# Editing a minibinder against a cyanobacterial transcription regulator

The target is a transcription regulator with an HTH domain, from Cyanophyceae.

Target sequence: MMNGLTIPSPYYLSLITEFAPRPITNDLELSITQQRINTILDQKNLSQDDRDYINVLGMLVYDYEEKNEQFPKLTDGELLQTLMEDYNLEIRDFLGIFEQEQTILDILDGKRQLNSQETFKLRSLIL

Starting binder sequence: GVNLDGKPAKLVLALLLELLKEFGIDVEKDGLSYVEAYDALIDSAEKTGDPRIIYIVKTAVDQYKDHRVADYRERYGIDQ

This is the structural model for those sequences.
Amino acid sequence: MMNGLTIPSPYYLSLITEFAPRPITNDLELSITQQRINTILDQKNLSQDDRDYINVLGMLVYDYEEKNEQFPKLTDGELLQTLMEDYNLEIRDFLGIFEQEQTILDILDGKRQLNSQETFKLRSLIL
Amino acid sequence: GVNLDGKPAKLVLALLLELLKEFGIDVEKDGLSYVEAYDALIDSAEKTGDPRIIYIVKTAVDQYKDHRVADYRERYGIDQ
């Protein structure tokens, strides 16, 4: 907060008075805080005071979400699709891992899961 | 070869999910948050005593945290 050591502007004080930053303790408070941020972001012009205020609220949102939001998951098909999209790969590029195109298609369709050996080989692509 | 710098966020996530599976940590069943999943991964890696596994896990966790912070900053224009 670069402006935390200066005398706050009347405008910055009005942002705080209208909606005081506080630790977020539940999903409703999260939603209300996010709505406040989005309302300010929707303004035609953002001052540095707006950006500083949003930064404070955003840190509170980040802290709550990291402590309370469930860690995401990917299916094995979603993993393969992600690799193909992010690395611009086609099915034929995985034939060294899977031997057959149909195996890849089955995993993409959710009909088959990766085994340990296939998982190990895919890990090498990521690392 | 454990430099994850520049890897897409979903690829780092995929690695973390495979490590969770390998350590027997079921984030869905246990309802683990991001912080809880990171802690479980690091604790499991340290219990192996294998410096390579510890390095890989800590590096992947740090890289994914960096993606999460970057996404937050972009979402709200904080770095702009």

All structures and binding outcomes here are predicted by computation, and none comes from a laboratory measurement.

## L16S

Leu16, in the binder's first helix, rests against the target's Phe71. What happens when it becomes serine?

Computed binding goes down sharply, and the binder can no longer be placed reliably on the target. A small, polar serine probably cannot supply the hydrophobic surface that leucine offers the aromatic ring.

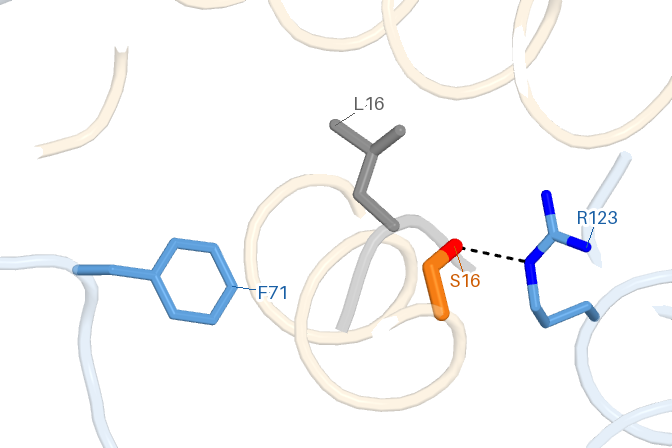
L16S, with the old side chain in gray, the new one in orange and the target's Phe71 and Arg123 in blue. Dashes in these pictures mark polar contacts in a single prediction; the description keeps to bonds found in a majority of the models.

## L13I

On the same helix, Leu13 touches the target's Phe71, Pro72 and Leu74. How does its isomer, isoleucine, compare?

With this edit, computed binding goes down. Ile13 keeps target Phe71 and Pro72 but loses Leu74, and binder Tyr64 also loses touch with Phe71. Although contacts appear elsewhere, branching closer to the backbone seems to fit this patch less well.

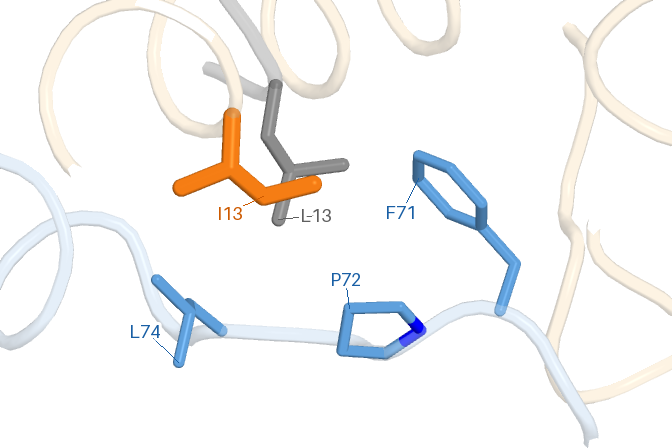
L13I beside the target's Phe71, Pro72 and Leu74.

## L32V

Leu32 sits in a binder loop, where its backbone hydrogen-bonds to that of target Phe71. What does the shorter valine do here?

Computed binding stays about level with the parent sequence, the best design so far. Val32 keeps the hydrogen bond, which needs no side-chain atoms, although binder Tyr38 loses contact with target Phe71.

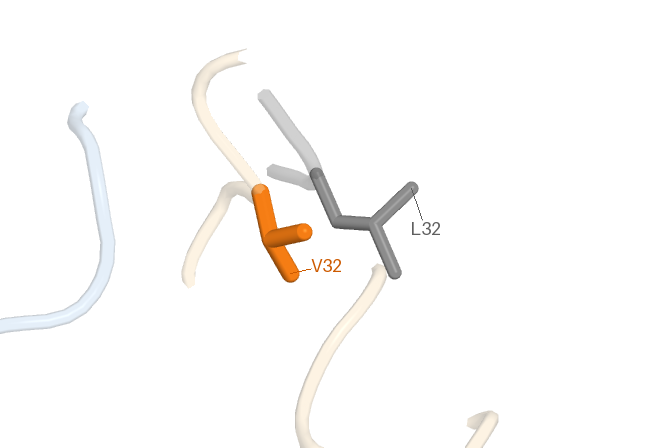
L32V, with no target residue near enough to be drawn.

## L32K

What if Leu32, with that same backbone bond to target Phe71, becomes a charged lysine?

There is little change in computed binding. The bond persists with lysine as it does with valine, suggesting that this position contributes mainly through its backbone.

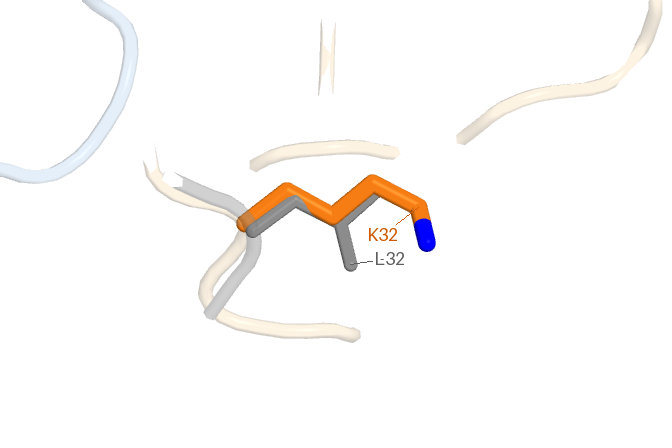
L32K, with no target residue within drawing range.

## L11Q

Leu11, in the binder's first helix, lies against the target's Tyr87 and Ile126. How does a design with polar glutamine fare?

Computed binding holds steady. Gln11 leaves both partners and touches target Asp86 instead, so leucine's hydrophobic contacts appear to be either minor or replaceable.

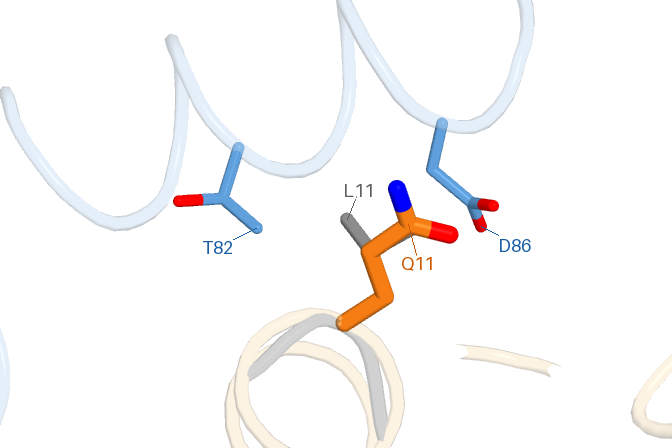
L11Q near target Thr82 and Asp86, with the old binder overlaid on the new pose.

## K10R

Next door, binder Lys10 touches target Thr82. What comes of carrying its positive charge on arginine?

Computed binding is essentially unchanged. Arg10 keeps target Thr82 and forms salt bridges with Glu85 and Asp86, while binder Tyr38 loses target Phe71. The bridges may add little because water already solvates these charges well.

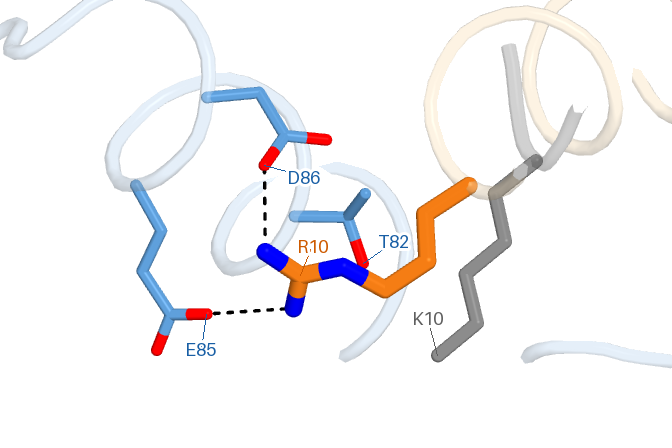
K10R with the target's Thr82, Glu85 and Asp86.

## Y38W

Tyr38, in the binder's second helix, also meets target Phe71. What is the effect of the larger tryptophan?

Computed binding goes down steeply, leaving no dependable model of the complex. Other designs lose the Tyr38 contact at no evident cost, so the likelier trouble is fitting tryptophan's bulk.

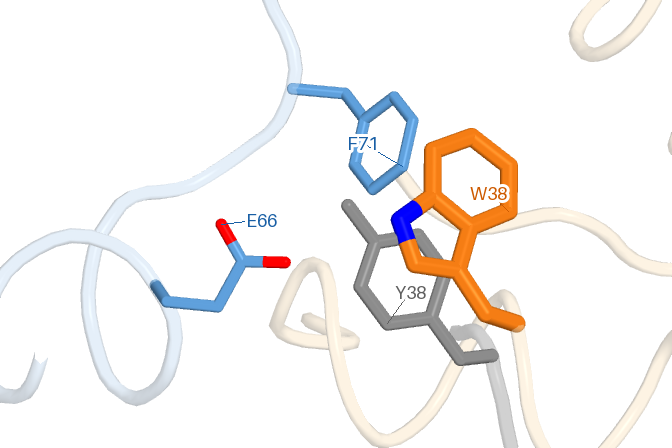
Y38W next to target Glu66 and Phe71.

## R68N

From the binder's third helix, Arg68 forms salt bridges with target Glu66 and Glu69. What follows when it becomes a short, neutral asparagine?

Computed binding goes far down, and the binder's placement becomes uncertain. Losing the bridges may contribute, but asparagine also favors helices poorly and offers little hydrophobic contact in exchange. This design cannot separate those explanations.

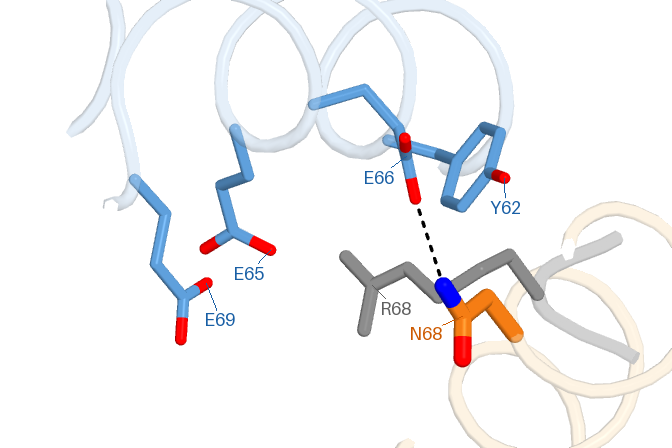
R68N with target Tyr62, Glu65, Glu66 and Glu69.

## E18H

Glu18, in the binder's first helix, touches target Thr119 and sits near the like-charged Asp76. Does histidine make a difference?

Computed binding barely moves. His18 touches the target's Leu79, Thr119, Leu122 and Ile126, while binder Leu13 loses target Leu74. That loss may offset the gains, or histidine may be too polar to profit from these largely hydrophobic neighbors.

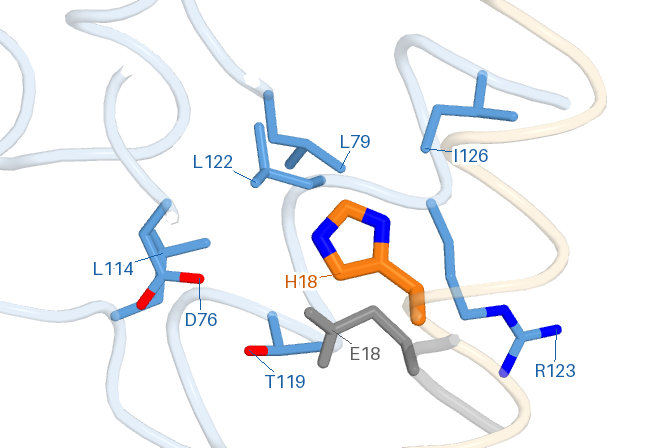
E18H among target residues including Asp76, Leu79, Thr119, Leu122 and Ile126.

## L17N

Leu17, also in the first helix, leans on the target's Phe71, Lys73 and Leu74. What happens with asparagine in its place?

Computed binding goes up, and L17N joins the parent sequence. Asn17 hydrogen-bonds to the backbone of target Pro72 and Leu74 while still touching Lys73 and Leu74. Loops often leave backbone groups free to pair, and the amide probably helps by satisfying them. Target Lys73 also gains a salt bridge with binder Asp26 and a contact with Val27, while binder Lys10 loses target Thr82.

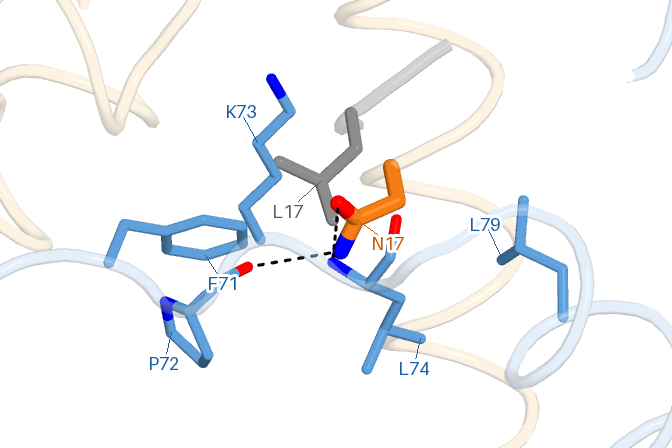
L17N alongside target Phe71, Pro72, Lys73, Leu74 and Leu79.

## E18L

In the parent sequence, now carrying L17N, Glu18 touches target Thr119 and Arg123. How does leucine do there?

This design sends computed binding up, so E18L is carried forward. Leu18 settles against target Leu79 and Leu122. Histidine reaches these too, without a gain, which suggests that a fully nonpolar side chain matters, though the two designs have different parent sequences. Other shifts may contribute: binder Lys10 and Ala14 meet target Thr82, Lys10 pairs with target Glu85, and binder Leu11 loses target Ile126.

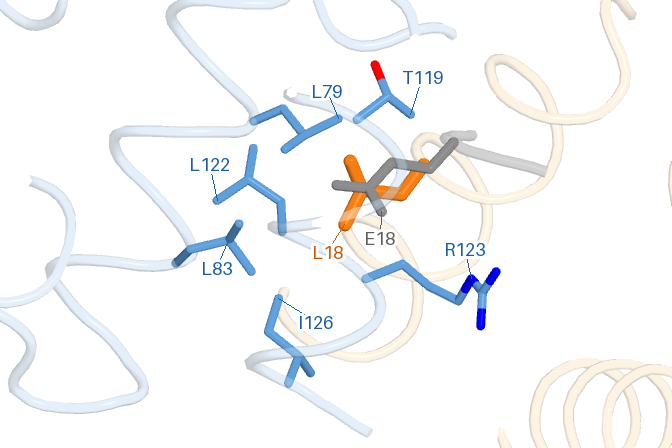
E18L among target Leu79, Leu83, Thr119, Leu122, Arg123 and Ile126.

## A60L

Ala60, in the binder's third helix, has no consistent contact with the target. What does enlarging it to leucine do?

Computed binding goes up, and the parent sequence takes on A60L. Leu60 only grazes target Leu127, which hardly explains the gain. It may instead help seat the binder's helices, since binder Lys7 gains a hydrogen bond to target Tyr87, and binder Leu15 and Leu18 reach target Leu83 and Arg123, respectively.

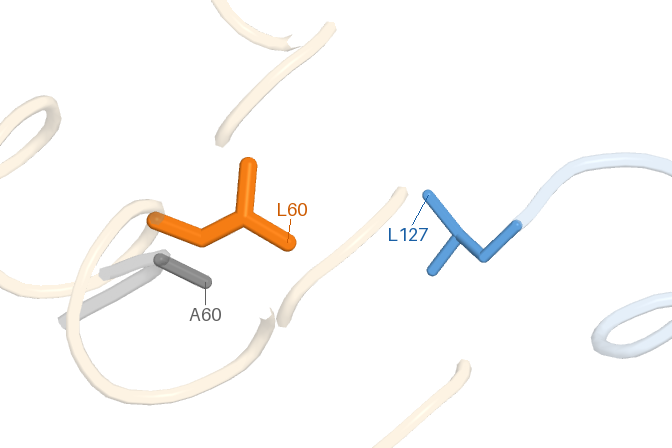
A60L near the target's Leu127.

## Y72R

Further along that helix, Tyr72 hydrogen-bonds to the backbone of target Gly58 and Met59 and rests on Gly58 and Tyr62. How does arginine compare?

The two give similar computed binding. Arg72 keeps target Tyr62 and trades the hydrogen bonds for salt bridges with Glu65 and Glu69, apparently an even exchange.

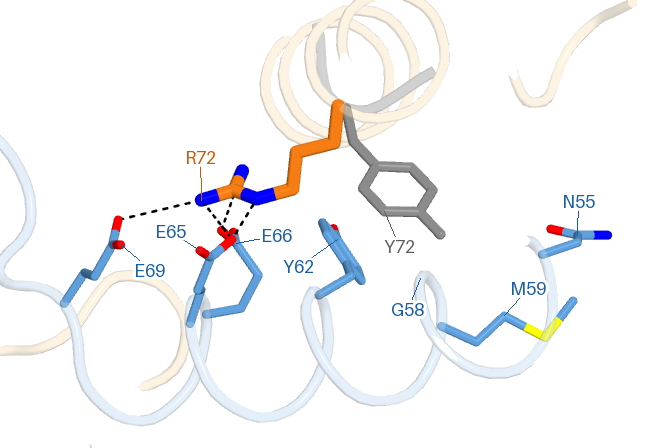
Y72R with target residues including Gly58, Met59, Tyr62, Glu65 and Glu69.

## Y34K

Tyr34, in the binder's second helix, touches target Glu66 and the stretch from Glu69 to Pro72, and its backbone hydrogen-bonds to the backbones of both glutamates. What happens when lysine replaces it?

Computed binding remains much the same. Lys34 keeps the backbone bonds and the contact with target Phe71, and adds salt bridges to both glutamates, perhaps making up for the missing ring. Binder Tyr38 gains a hydrogen bond to target Glu66, while binder Arg68 loses its bridge to Glu69.

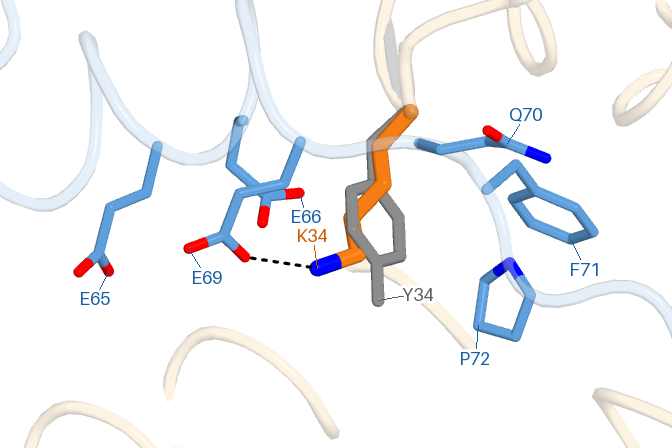
Y34K beside target Glu65, Glu66, Glu69, Gln70, Phe71 and Pro72.

## Y64F

Tyr64 reaches from the binder's third helix to target Phe71. What comes of removing its hydroxyl group?

No clear change in computed binding follows. Phe64 keeps the contact, so the ring seems sufficient. Shifts elsewhere, such as binder Tyr76 exchanging target Leu41 for Val61, have no evident net effect.

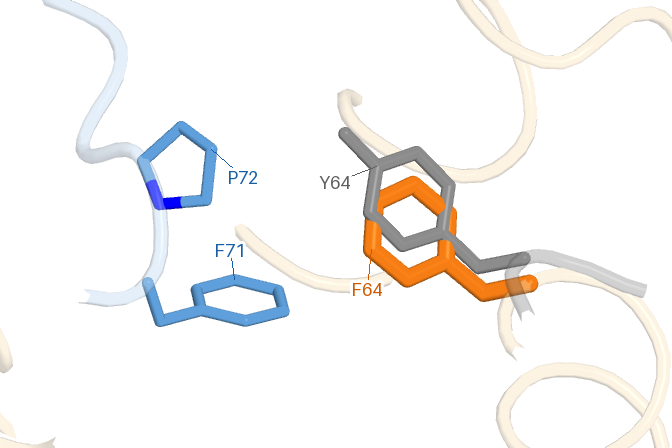
Y64F next to target Phe71 and Pro72.

## K10R

Binder Lys10 touches target Thr82 in the present parent sequence too. How does arginine fare alongside L17N, E18L and A60L?

Computed binding is again about level. Arg10 gives up target Thr82 for a salt bridge with Asp86. In both backgrounds, charge pairing here seems to offer little advantage.

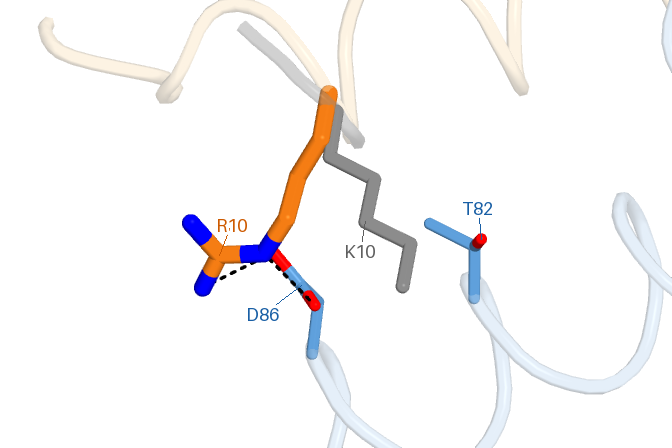
K10R with the target's Thr82 and Asp86.

## R68L

Binder Arg68 still forms salt bridges with target Glu66 and Glu69. What if it becomes leucine?

Computed binding stays roughly where it is. Leu68 loses the bridges but lies against target Tyr62, and binder Tyr38 gains contact with target Glu66. The charge is therefore dispensable in this parent sequence. Leucine may do better than asparagine because it suits a helix and supplies hydrophobic contact, although the edits adopted in between could also cushion the loss.

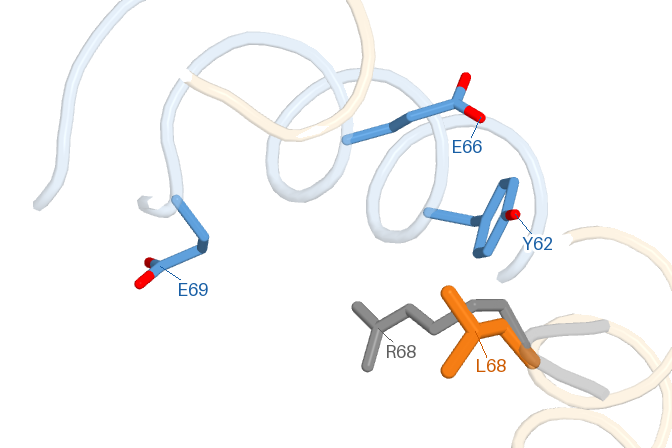
R68L near target Tyr62, Glu66 and Glu69.

## R75M

Arg75, in the binder's third helix, makes a salt bridge with target Glu65. What does uncharged methionine do?

It leaves computed binding about the same. Met75 has no lasting contact with the target, suggesting that the bridge contributes little.

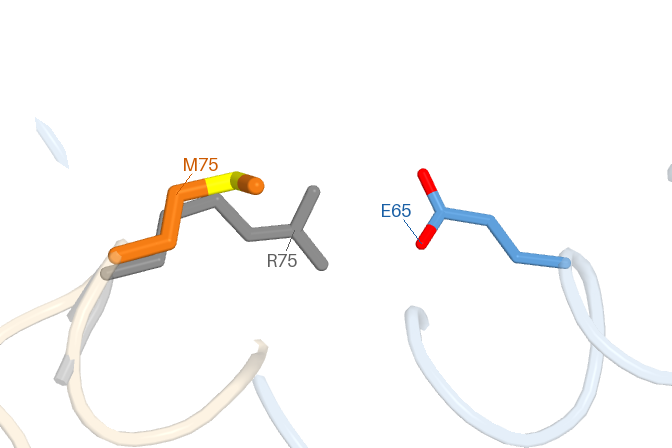
R75M beside the target's Glu65.

## L17N, E18L and A60L together

The best design carries these three edits, and its computed binding is far above that of the starting binder.

Final binder sequence: GVNLDGKPAKLVLALLNLLLKEFGIDVEKDGLSYVEAYDALIDSAEKTGDPRIIYIVKTLVDQYKDHRVADYRERYGIDQ

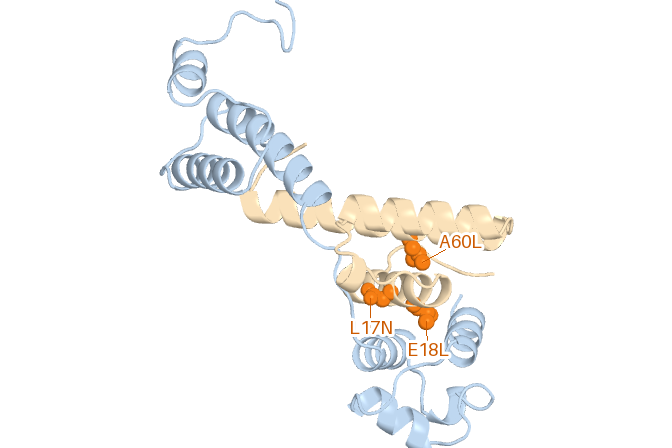
The whole final complex, with the target in pale blue, the binder in pale orange and the side chains from L17N, E18L and A60L as orange spheres.

What does this target want from a binder?

The predictions favor a closely fitted hydrophobic surface around target Phe71, supplied by binder residues including Leu13, Leu16, Leu20, Tyr38 and Tyr64. Beside it, they favor asparagine at binder position 17, where it bonds to the target loop's backbone. They also favor leucine at 18, facing target Leu79 and Leu122, and at 60, where the benefit may be indirect.

Binder positions 32 and 34 hold the target through backbone hydrogen bonds and tolerate the side chains tried. Position 68 accepts arginine or, in the later parent sequence, leucine. New salt bridges from binder positions 10, 34 and 72 bring no clear predicted gain, and the one from 75 can be spared.

The edits to avoid, by these predictions, are asparagine at binder position 68 and those likely to spoil the fit around target Phe71: a small polar serine at 16, a β-branched isoleucine at 13 and a bulky tryptophan at 38.